Swaps in a nanobody against a halobacterial divalent cation tolerance protein

The target is divalent cation tolerance protein from Halobacteria, possibly one domain of it: MGRSTRSPNPKSKQTQLRRQVIATCHERCAGLFAVSAVSDSVPTVYITVPPADADVIAETLVDERLAACVNRLSTTSTYRWEGEIHHDDEIVLLAKTTDSAYDALVDRVESLHPHDVPCIERFDEADVLESFATWRAETVD

The starting nanobody, numbered sequentially like the target: QVQLQESGGGLVQPGGSLRLSCAASGSDFVPPILGWYRQPPGKQREWVATIKVFGKANYADSVKGRFAISRDNAKNTVYLQMNDLKPEDTAVYYCNAFRSGTDSWGQGTQVTVSS

In silico complex, binder last:
């Protein structure tokens, strides 16, 4: 019963699953991590740029395959500078990229950005449509 | 409109060094972003290095550790020190000024790395 009936288990599901799942897990986890890494590591990069620079920066990131696509949103920025509150028009770029391309994307944005300390922020997506994540990875690669 | 003139290209053996220079003229402003691009034979032009007016430099991965970009704002000149040159560094090197979404380009200088 017990030994021959694999840990009751396999059958909550039964059939030897528990022991083999654990033993297979460390070998198969490398494959699962690879798949999960693609799904789990699809960053959107938030970048603010002056309006005059938005076209070239967005086009460069797509043309050089550093981002699969770049959304552009008009915004106004409010900040303190030299004791005063300022408002500027800017463009937000939302660059859809991959974990592996992220560092190169940042270097490239910095190379074109007019500011000393540009706003470049990474948001890891908590969830993404699987087919979109697949397309993004293939487009950036 | 800014005018850019490169110099310093030539023939060099693998492992050798060259220093490129580019003088910018015809502008009332110090160019905020100066840089170097290159076009290898039969390939598209590719980014090499950029330097901002305050001195921050960025490099393509293929040249990090071997090339050094610098600028002299008083002379409106940008330099590219190229060390440990390899055959794959063979290209026409273009000086670039980038401001407010607009590129300006020099005519290019040939760098050939060959025995």
């Amino acid at each position: 019963m017990g030994r021959s009936t694999r840990s009751p288990n396999p059958k909550s599901k039964q059939t030897q699953l528990r022991r083999q799942v654990i033993a297979t897990c460390h070998e198969r986890c490398a494959g699962l991590f690879a798949v999960s890494a693609v799904s789990d590591s699809v960053p959107t990069v938030y970048i603010t740029v002056p309006p005059a620079d938005a076209d070239v920066i967005a086009e460069t990131l797509v043309d050089e395959r550093l981002a699969a696509c770049v959304n552009r949103l008009s915004t106004t920025s409010t900040y303190r500078w030299e004791g005063e509150i300022h408002h500027d028009d800017e463009i937000v770029l939302l660059a859809k990229t991959t974990d592996s391309a992220y560092d190169a994307l940042v270097d490239r944005v910095e190379s074109l950005h007019p500011h000393d300390v540009p706003c470049i922020e990474r948001f890891d997506e908590a969830d993404v449509l699987e087919s979109f994540a697949t397309w993004r990875a293939e487009t950036v690669d | 409109q800014v005018q850019l003139q490169e110099s310093g290209g030539g023939l060099v053996q693998p492992g050798g060094s060259l220093r490129l220079s580019c003088a910018a003229s015809g502008s009332d402003f110090v160019p905020p972003i100066l840089g170097w691009y290159r076009q290898p034979p039969g390939k598209q032009r590719e980014w090499v290095a950029t330097i901002k007016v305050f001195g921050k430099a960025n490099y393509a991965d293929s040249v990090k550790g071997r090339f050094a970009i610098s600028r002299d704002n008083a002379k409106n000149t940008v330099y590219l020190q190229m060390n440990d040159l390899k055959p794959e560094d063979t290209a026409v090197y273009y000086c670039n000024a980038f401001r407010s979404g607009t590129d300006s380009w020099g005519q290019g200088t040939q760098v050939t790395v060959s025995s």

All structures and binding effects described here are predicted by computation rather than measured in a laboratory.

1. Ser100Gly removes a CDR3 side chain that only grazes the target's Ala52 and Asp53. The mutant scores below the starting nanobody, which remains the working design. Glycine makes the same faint contacts, so the cost may lie in a floppier loop.

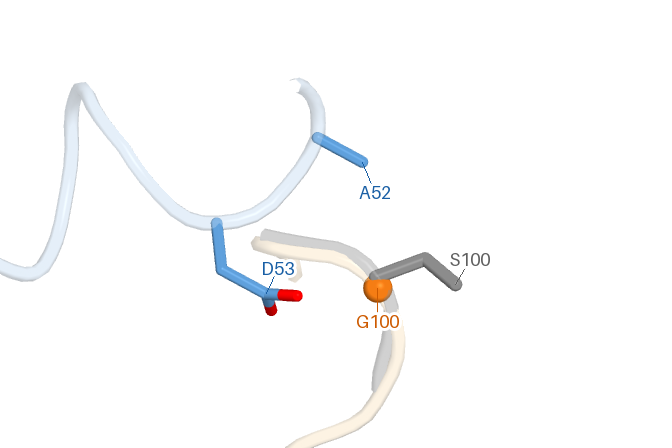
Ser100Gly beside the target's Ala52 and Asp53, with the old side chain in gray, the new in orange and target residues in blue. Throughout, dashed lines are the polar contacts of just the one model drawn; some don't hold up in repeat predictions, and the text doesn't count them.

2. Lys52His replaces a CDR2 lysine that hydrogen-bonds to the backbone of the target's Glu110, His113 and His115. Predicted affinity falls sharply, and the mutant has no reliable pose. Here a target helix gives way to a loop, and lysine's long, positively charged side chain probably reaches backbone carbonyls that the shorter histidine cannot.

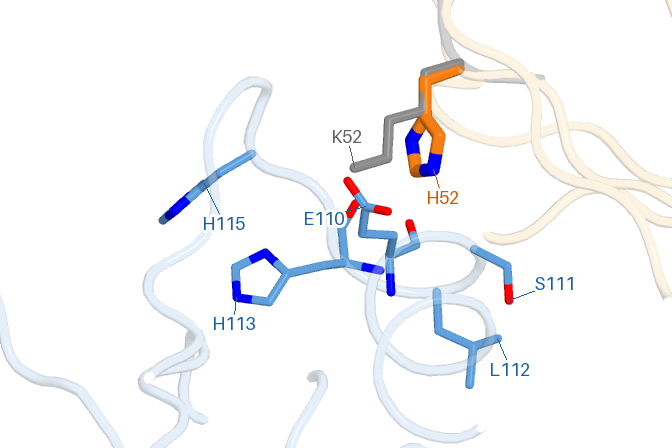
Lys52His laid onto the working design's pose, near target residues Glu110 to His113 and His115.

3. Tyr59Asn changes a CDR2 residue that just brushes the target's Asp107. The swap is computed to be strongly unfavorable, and the binding mode becomes uncertain. So slight a contact does not explain this; the tyrosine may support the nanobody's own structure.

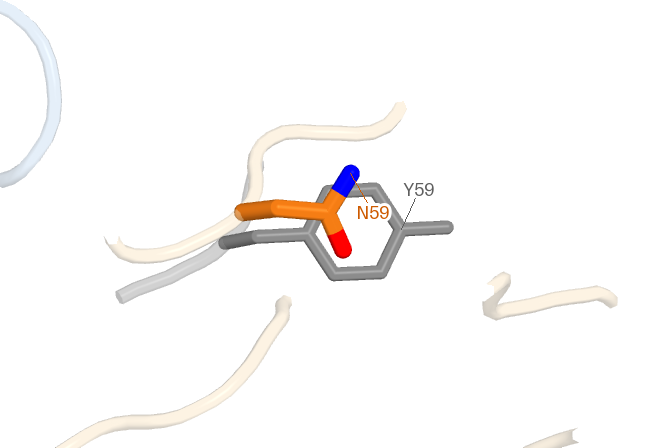
Tyr59Asn, with no target residue close enough to be drawn.

4. Thr50Val and Phe98Thr come together. Thr50 in CDR2 rests on the target's Ser111, and Phe98 in CDR3 lies against its Val56 and Leu112. The pair scores far below the working design, with no dependable pose. Losing a large ring from a hydrophobic patch is a plausible cause, but Thr50 also loses its hydroxyl, and the effects cannot be separated.

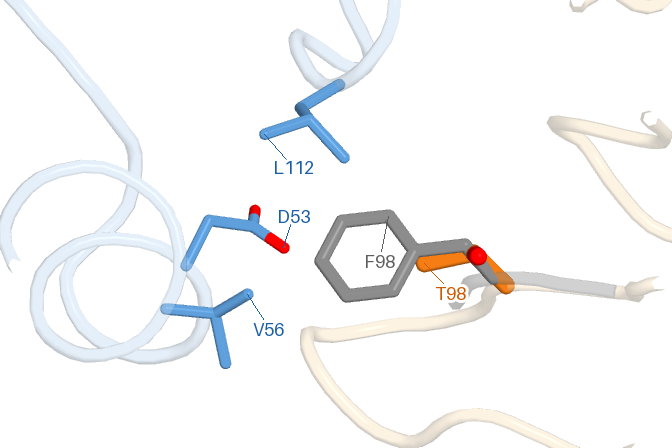
Phe98Thr laid onto the working design's pose, with the target's Asp53, Val56 and Leu112.

5. Asn58Tyr enlarges a CDR2 residue that hydrogen-bonds to the target's Glu110 and lies against Glu110 and Ser111. This is predicted to strengthen binding, and the mutant becomes the working design. Tyrosine gives up the hydrogen bond but covers Asp107 as well as Glu110 and Ser111. In the framework, Trp47 leaves the target's Ser111, and Asp61 no longer sits near the like charge of Asp107. Broader packing and less repulsion may both contribute.

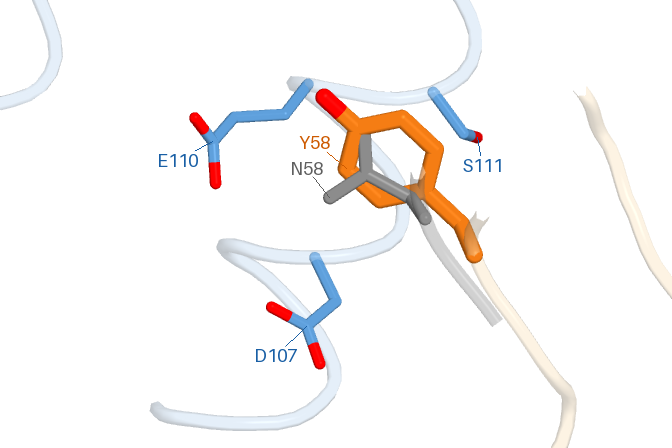
Asn58Tyr with the target's Asp107, Glu110 and Ser111.

6. Ile33Phe alters the CDR1 residue that packs against the target's Leu112, while Lys56Ile removes a CDR2 salt bridge to its Glu110. Predicted affinity drops steeply, and no trustworthy pose emerges. The ring may crowd Leu112, and isoleucine cannot pair with a carboxylate, so either swap could be responsible.

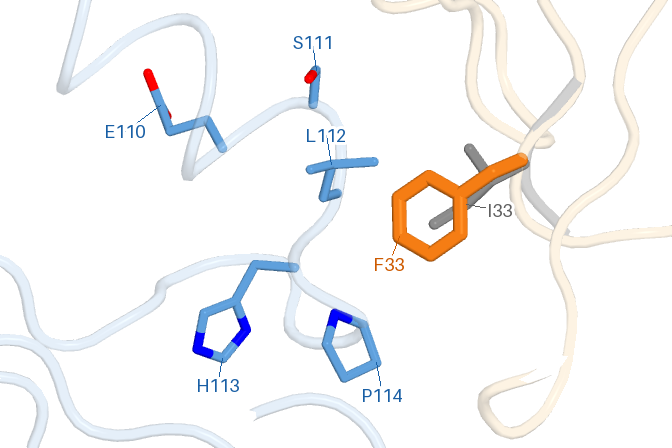
Ile33Phe laid onto the working design's pose, near target residues Glu110 to Pro114.

7. Ile33Val shortens the side chain touching the target's Leu112, and Tyr58Phe takes the hydroxyl off the ring covering its Asp107, Glu110 and Ser111. Together they are predicted to weaken binding greatly. Phe58 keeps all three contacts, whereas Val33 loses Leu112 and only skims Ser111. That points toward the valine, although a role for the hydroxyl is not excluded.

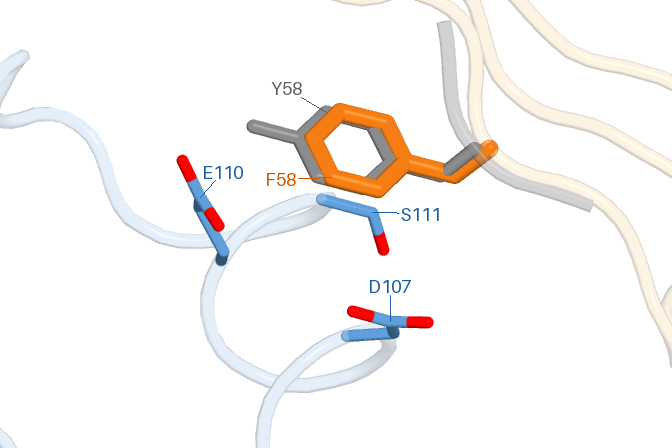
Tyr58Phe with the target's Asp107, Glu110 and Ser111.

8. Tyr58Phe, again on the target's Asp107, Glu110 and Ser111, is now paired with Gly101Ser in CDR3, where the glycine backbone hydrogen-bonds to the target's Asp53. The mutant scores well below the working design. It cannot be placed with confidence, and this pair alone does not show which swap matters.

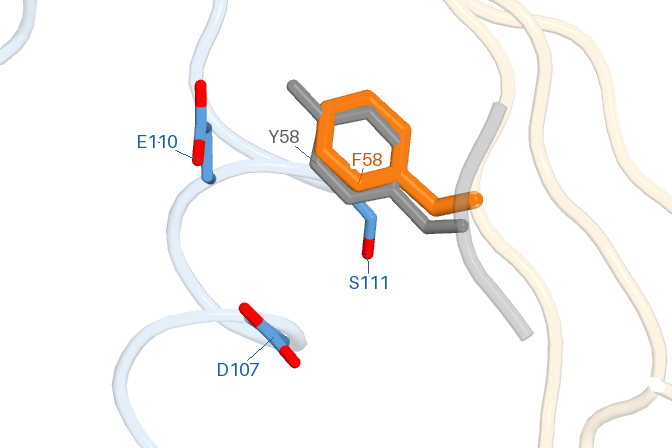
The Tyr58Phe swap of this pair, near the target's Asp107, Glu110 and Ser111.

9. Gly101Ser is made alone, at the residue whose backbone bonds to the target's Asp53. It is computed to be highly unfavorable, again without a settled pose, so it could account for the previous result by itself. Serine retains the backbone groups, which suggests that the loop needs either glycine's unusual backbone angles or the room left by having no side chain.

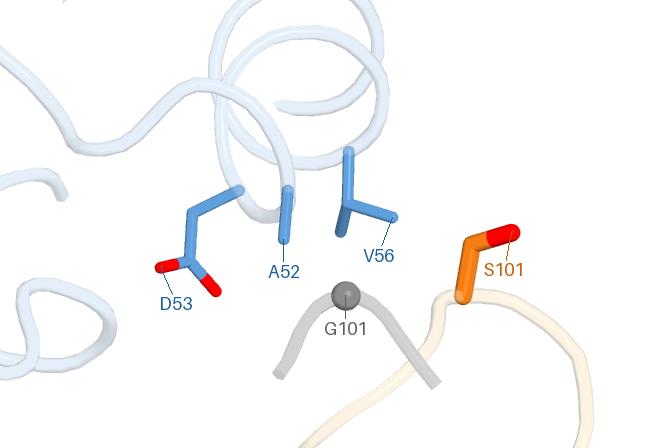
Gly101Ser laid onto the working design's pose, near the target's Ala52, Asp53 and Val56.

10. Phe98Asp puts a carboxylate in place of the ring lying on the target's Val56 and Leu112. Predicted affinity falls a long way, and the pose is unresolved. Aspartate would cover that hydrophobic patch poorly and bring a negative charge near the target's Asp53.

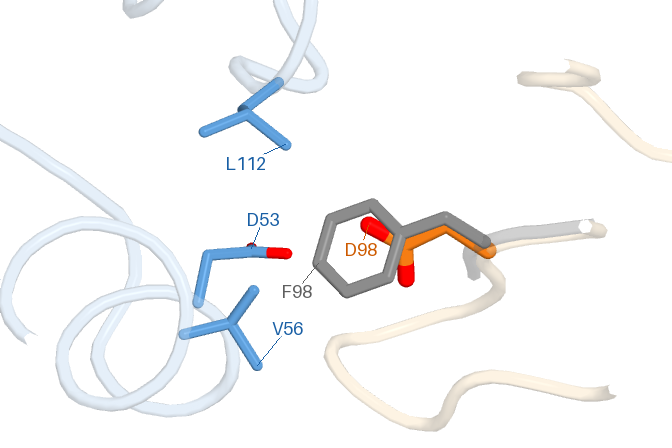
Phe98Asp with the target's Asp53, Val56 and Leu112.

11. Ile33Asn substitutes a polar side chain of similar size for the one packed against the target's Leu112. The swap is predicted to weaken binding severely. Asparagine makes only glancing contact with Ser111 and Leu112, which suggests that this position needs a snug hydrophobic fit.

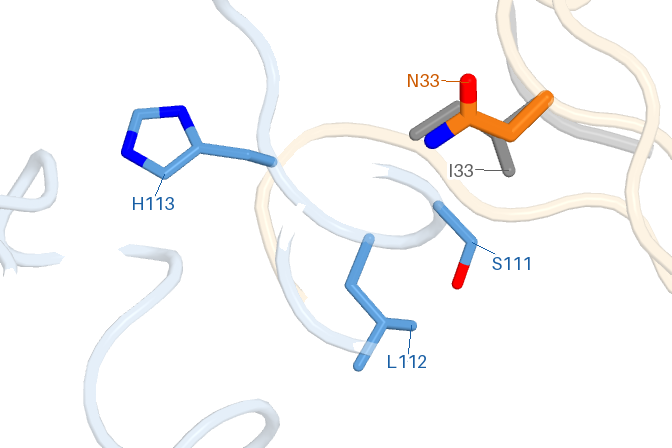
Ile33Asn with the target's Ser111, Leu112 and His113.

12. Tyr58Asn restores the original residue over the target's Asp107, Glu110 and Ser111, while Phe98Tyr adds a hydroxyl to the ring on its Val56 and Leu112. The mutant scores about level with the working design and is not carried forward. Asn58 regains its hydrogen bond to Glu110 but loses Asp107. Framework Tyr37 and Trp47 pick up packing on Arg108 and Ser111 respectively, and Asp61 is again close to Asp107. Tyr98 keeps the hydrophobic contacts and hydrogen-bonds to Asp53, while Gly101's bond to that residue disappears. Since Asn58 previously scored below Tyr58, Tyr98 seems to make up the difference.

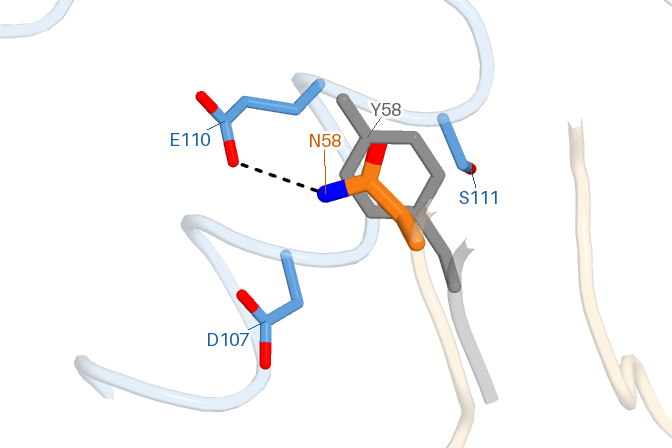
Tyr58Asn with the target's Asp107, Glu110 and Ser111.

13. Tyr58Pro exchanges the aromatic ring on the target's Asp107, Glu110 and Ser111 for a small, rigid one. Predicted affinity is essentially unchanged, and the working design keeps Tyr58. Proline touches the same three residues, but the nanobody shifts: Tyr37 packs against Arg108 and Trp47 against Asp107 and Ser111, while Ile33 leaves Leu112. The added framework contacts may offset what is lost, so an aromatic ring is apparently not essential here.

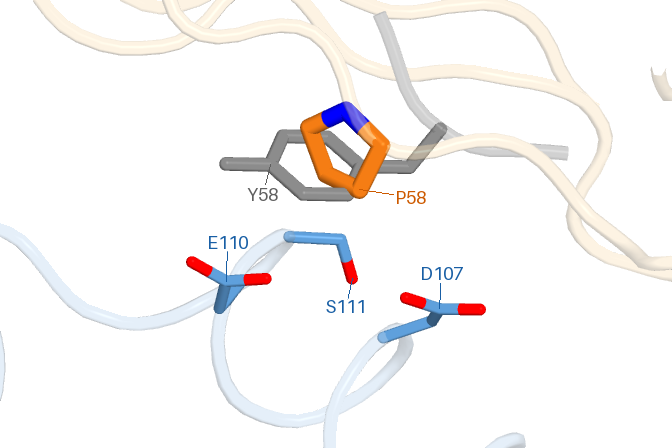
Tyr58Pro with the target's Asp107, Glu110 and Ser111.

14. Ile33Val trims the side chain on the target's Leu112, and Ser100Phe adds bulk where serine hardly meets its Ala52 and Asp53. The combination is computed to be very unfavorable and yields no convincing pose. Both mutants containing Val33 have now fared badly, but each carries a second swap, and Phe100 could itself crowd the interface.

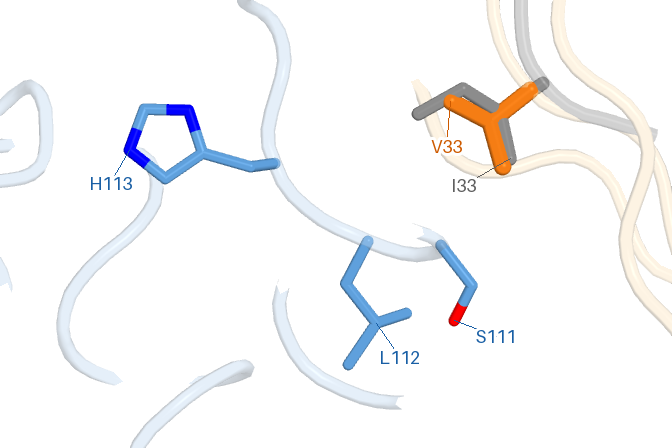
Ile33Val with the target's Ser111, Leu112 and His113.

15. Phe54Ser changes a CDR2 residue that touched the target's Asp116 at the start but has no consistent contact in the working design. With it comes Phe98Tyr, on the target's Val56 and Leu112. Predicted affinity rises, and both swaps enter the working design. Ser54 makes no steady contact either. Tyr98 preserves the packing and again takes over from Gly101 in hydrogen-bonding to Asp53, while the nanobody's Lys52 gains contact with Ser111. Together with mutant 12, this suggests that the hydroxyl helps, though Ser54's share is unknown.

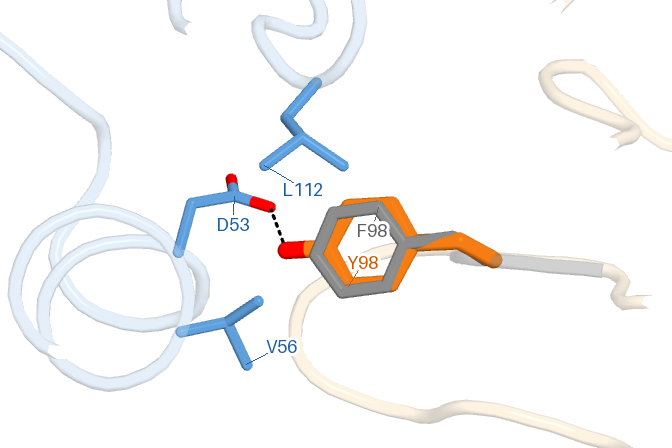
Phe98Tyr with the target's Asp53, Val56 and Leu112.

16. Lys52Thr shortens the side chain that now bonds to the backbone of the target's Glu110 and His113 and rests on Ser111. The mutant scores far below the working design, which stays as it is. As with histidine, no reliable pose is found, probably because threonine lacks lysine's reach and charge.

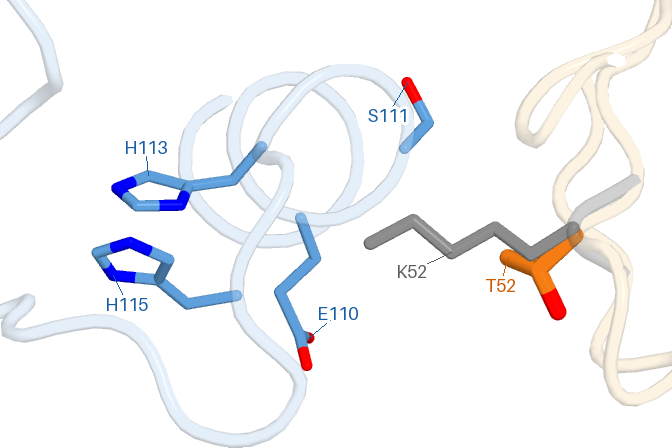
Lys52Thr laid onto the working design's pose, near the target's Glu110, Ser111, His113 and His115.

The best design is mutant 15, which carries Phe54Ser, Asn58Tyr and Phe98Tyr, has a confidently modelled interface and scores far above the start: QVQLQESGGGLVQPGGSLRLSCAASGSDFVPPILGWYRQPPGKQREWVATIKVSGKAYYADSVKGRFAISRDNAKNTVYLQMNDLKPEDTAVYYCNAYRSGTDSWGQGTQVTVSS

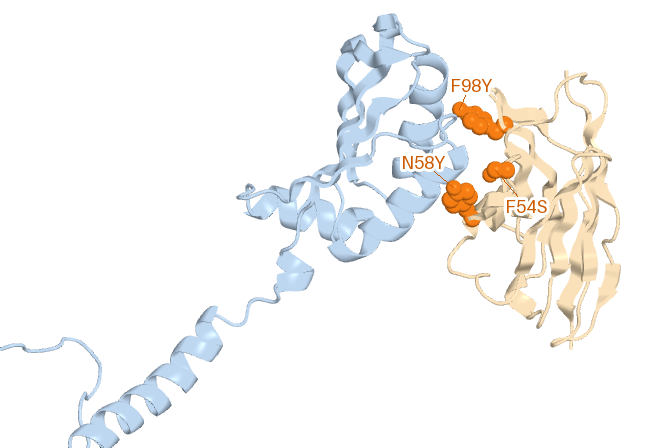
The final complex, with the target in pale blue, the nanobody in pale orange and the side chains that differ from the start as orange spheres.

The predictions favor a binder that covers the target's helix from Asp107 to Leu112 and the neighboring Asp53 and Val56. On the nanobody, they favor lysine at 52 to reach the backbone at the helix end, isoleucine at 33 against Leu112, and an aromatic ring at 98 across Val56 and Leu112, preferably tyrosine to bond with Asp53. Position 58 does well packing over Asp107, Glu110 and Ser111, with tyrosine or, in a shifted pose, proline.

The modelled interface also rests on salt bridges from Lys56 to Glu110 and Lys64 to Asp107, on Tyr37 and Trp47 meeting Arg108, and on Thr50 against Ser111, although none of these is tested alone. The predictions argue against shortening Lys52, putting small polar or acidic residues on the hydrophobic patch, giving Gly101 a side chain, or assuming that lightly contacting residues such as Tyr59 and Ser100 are free to change.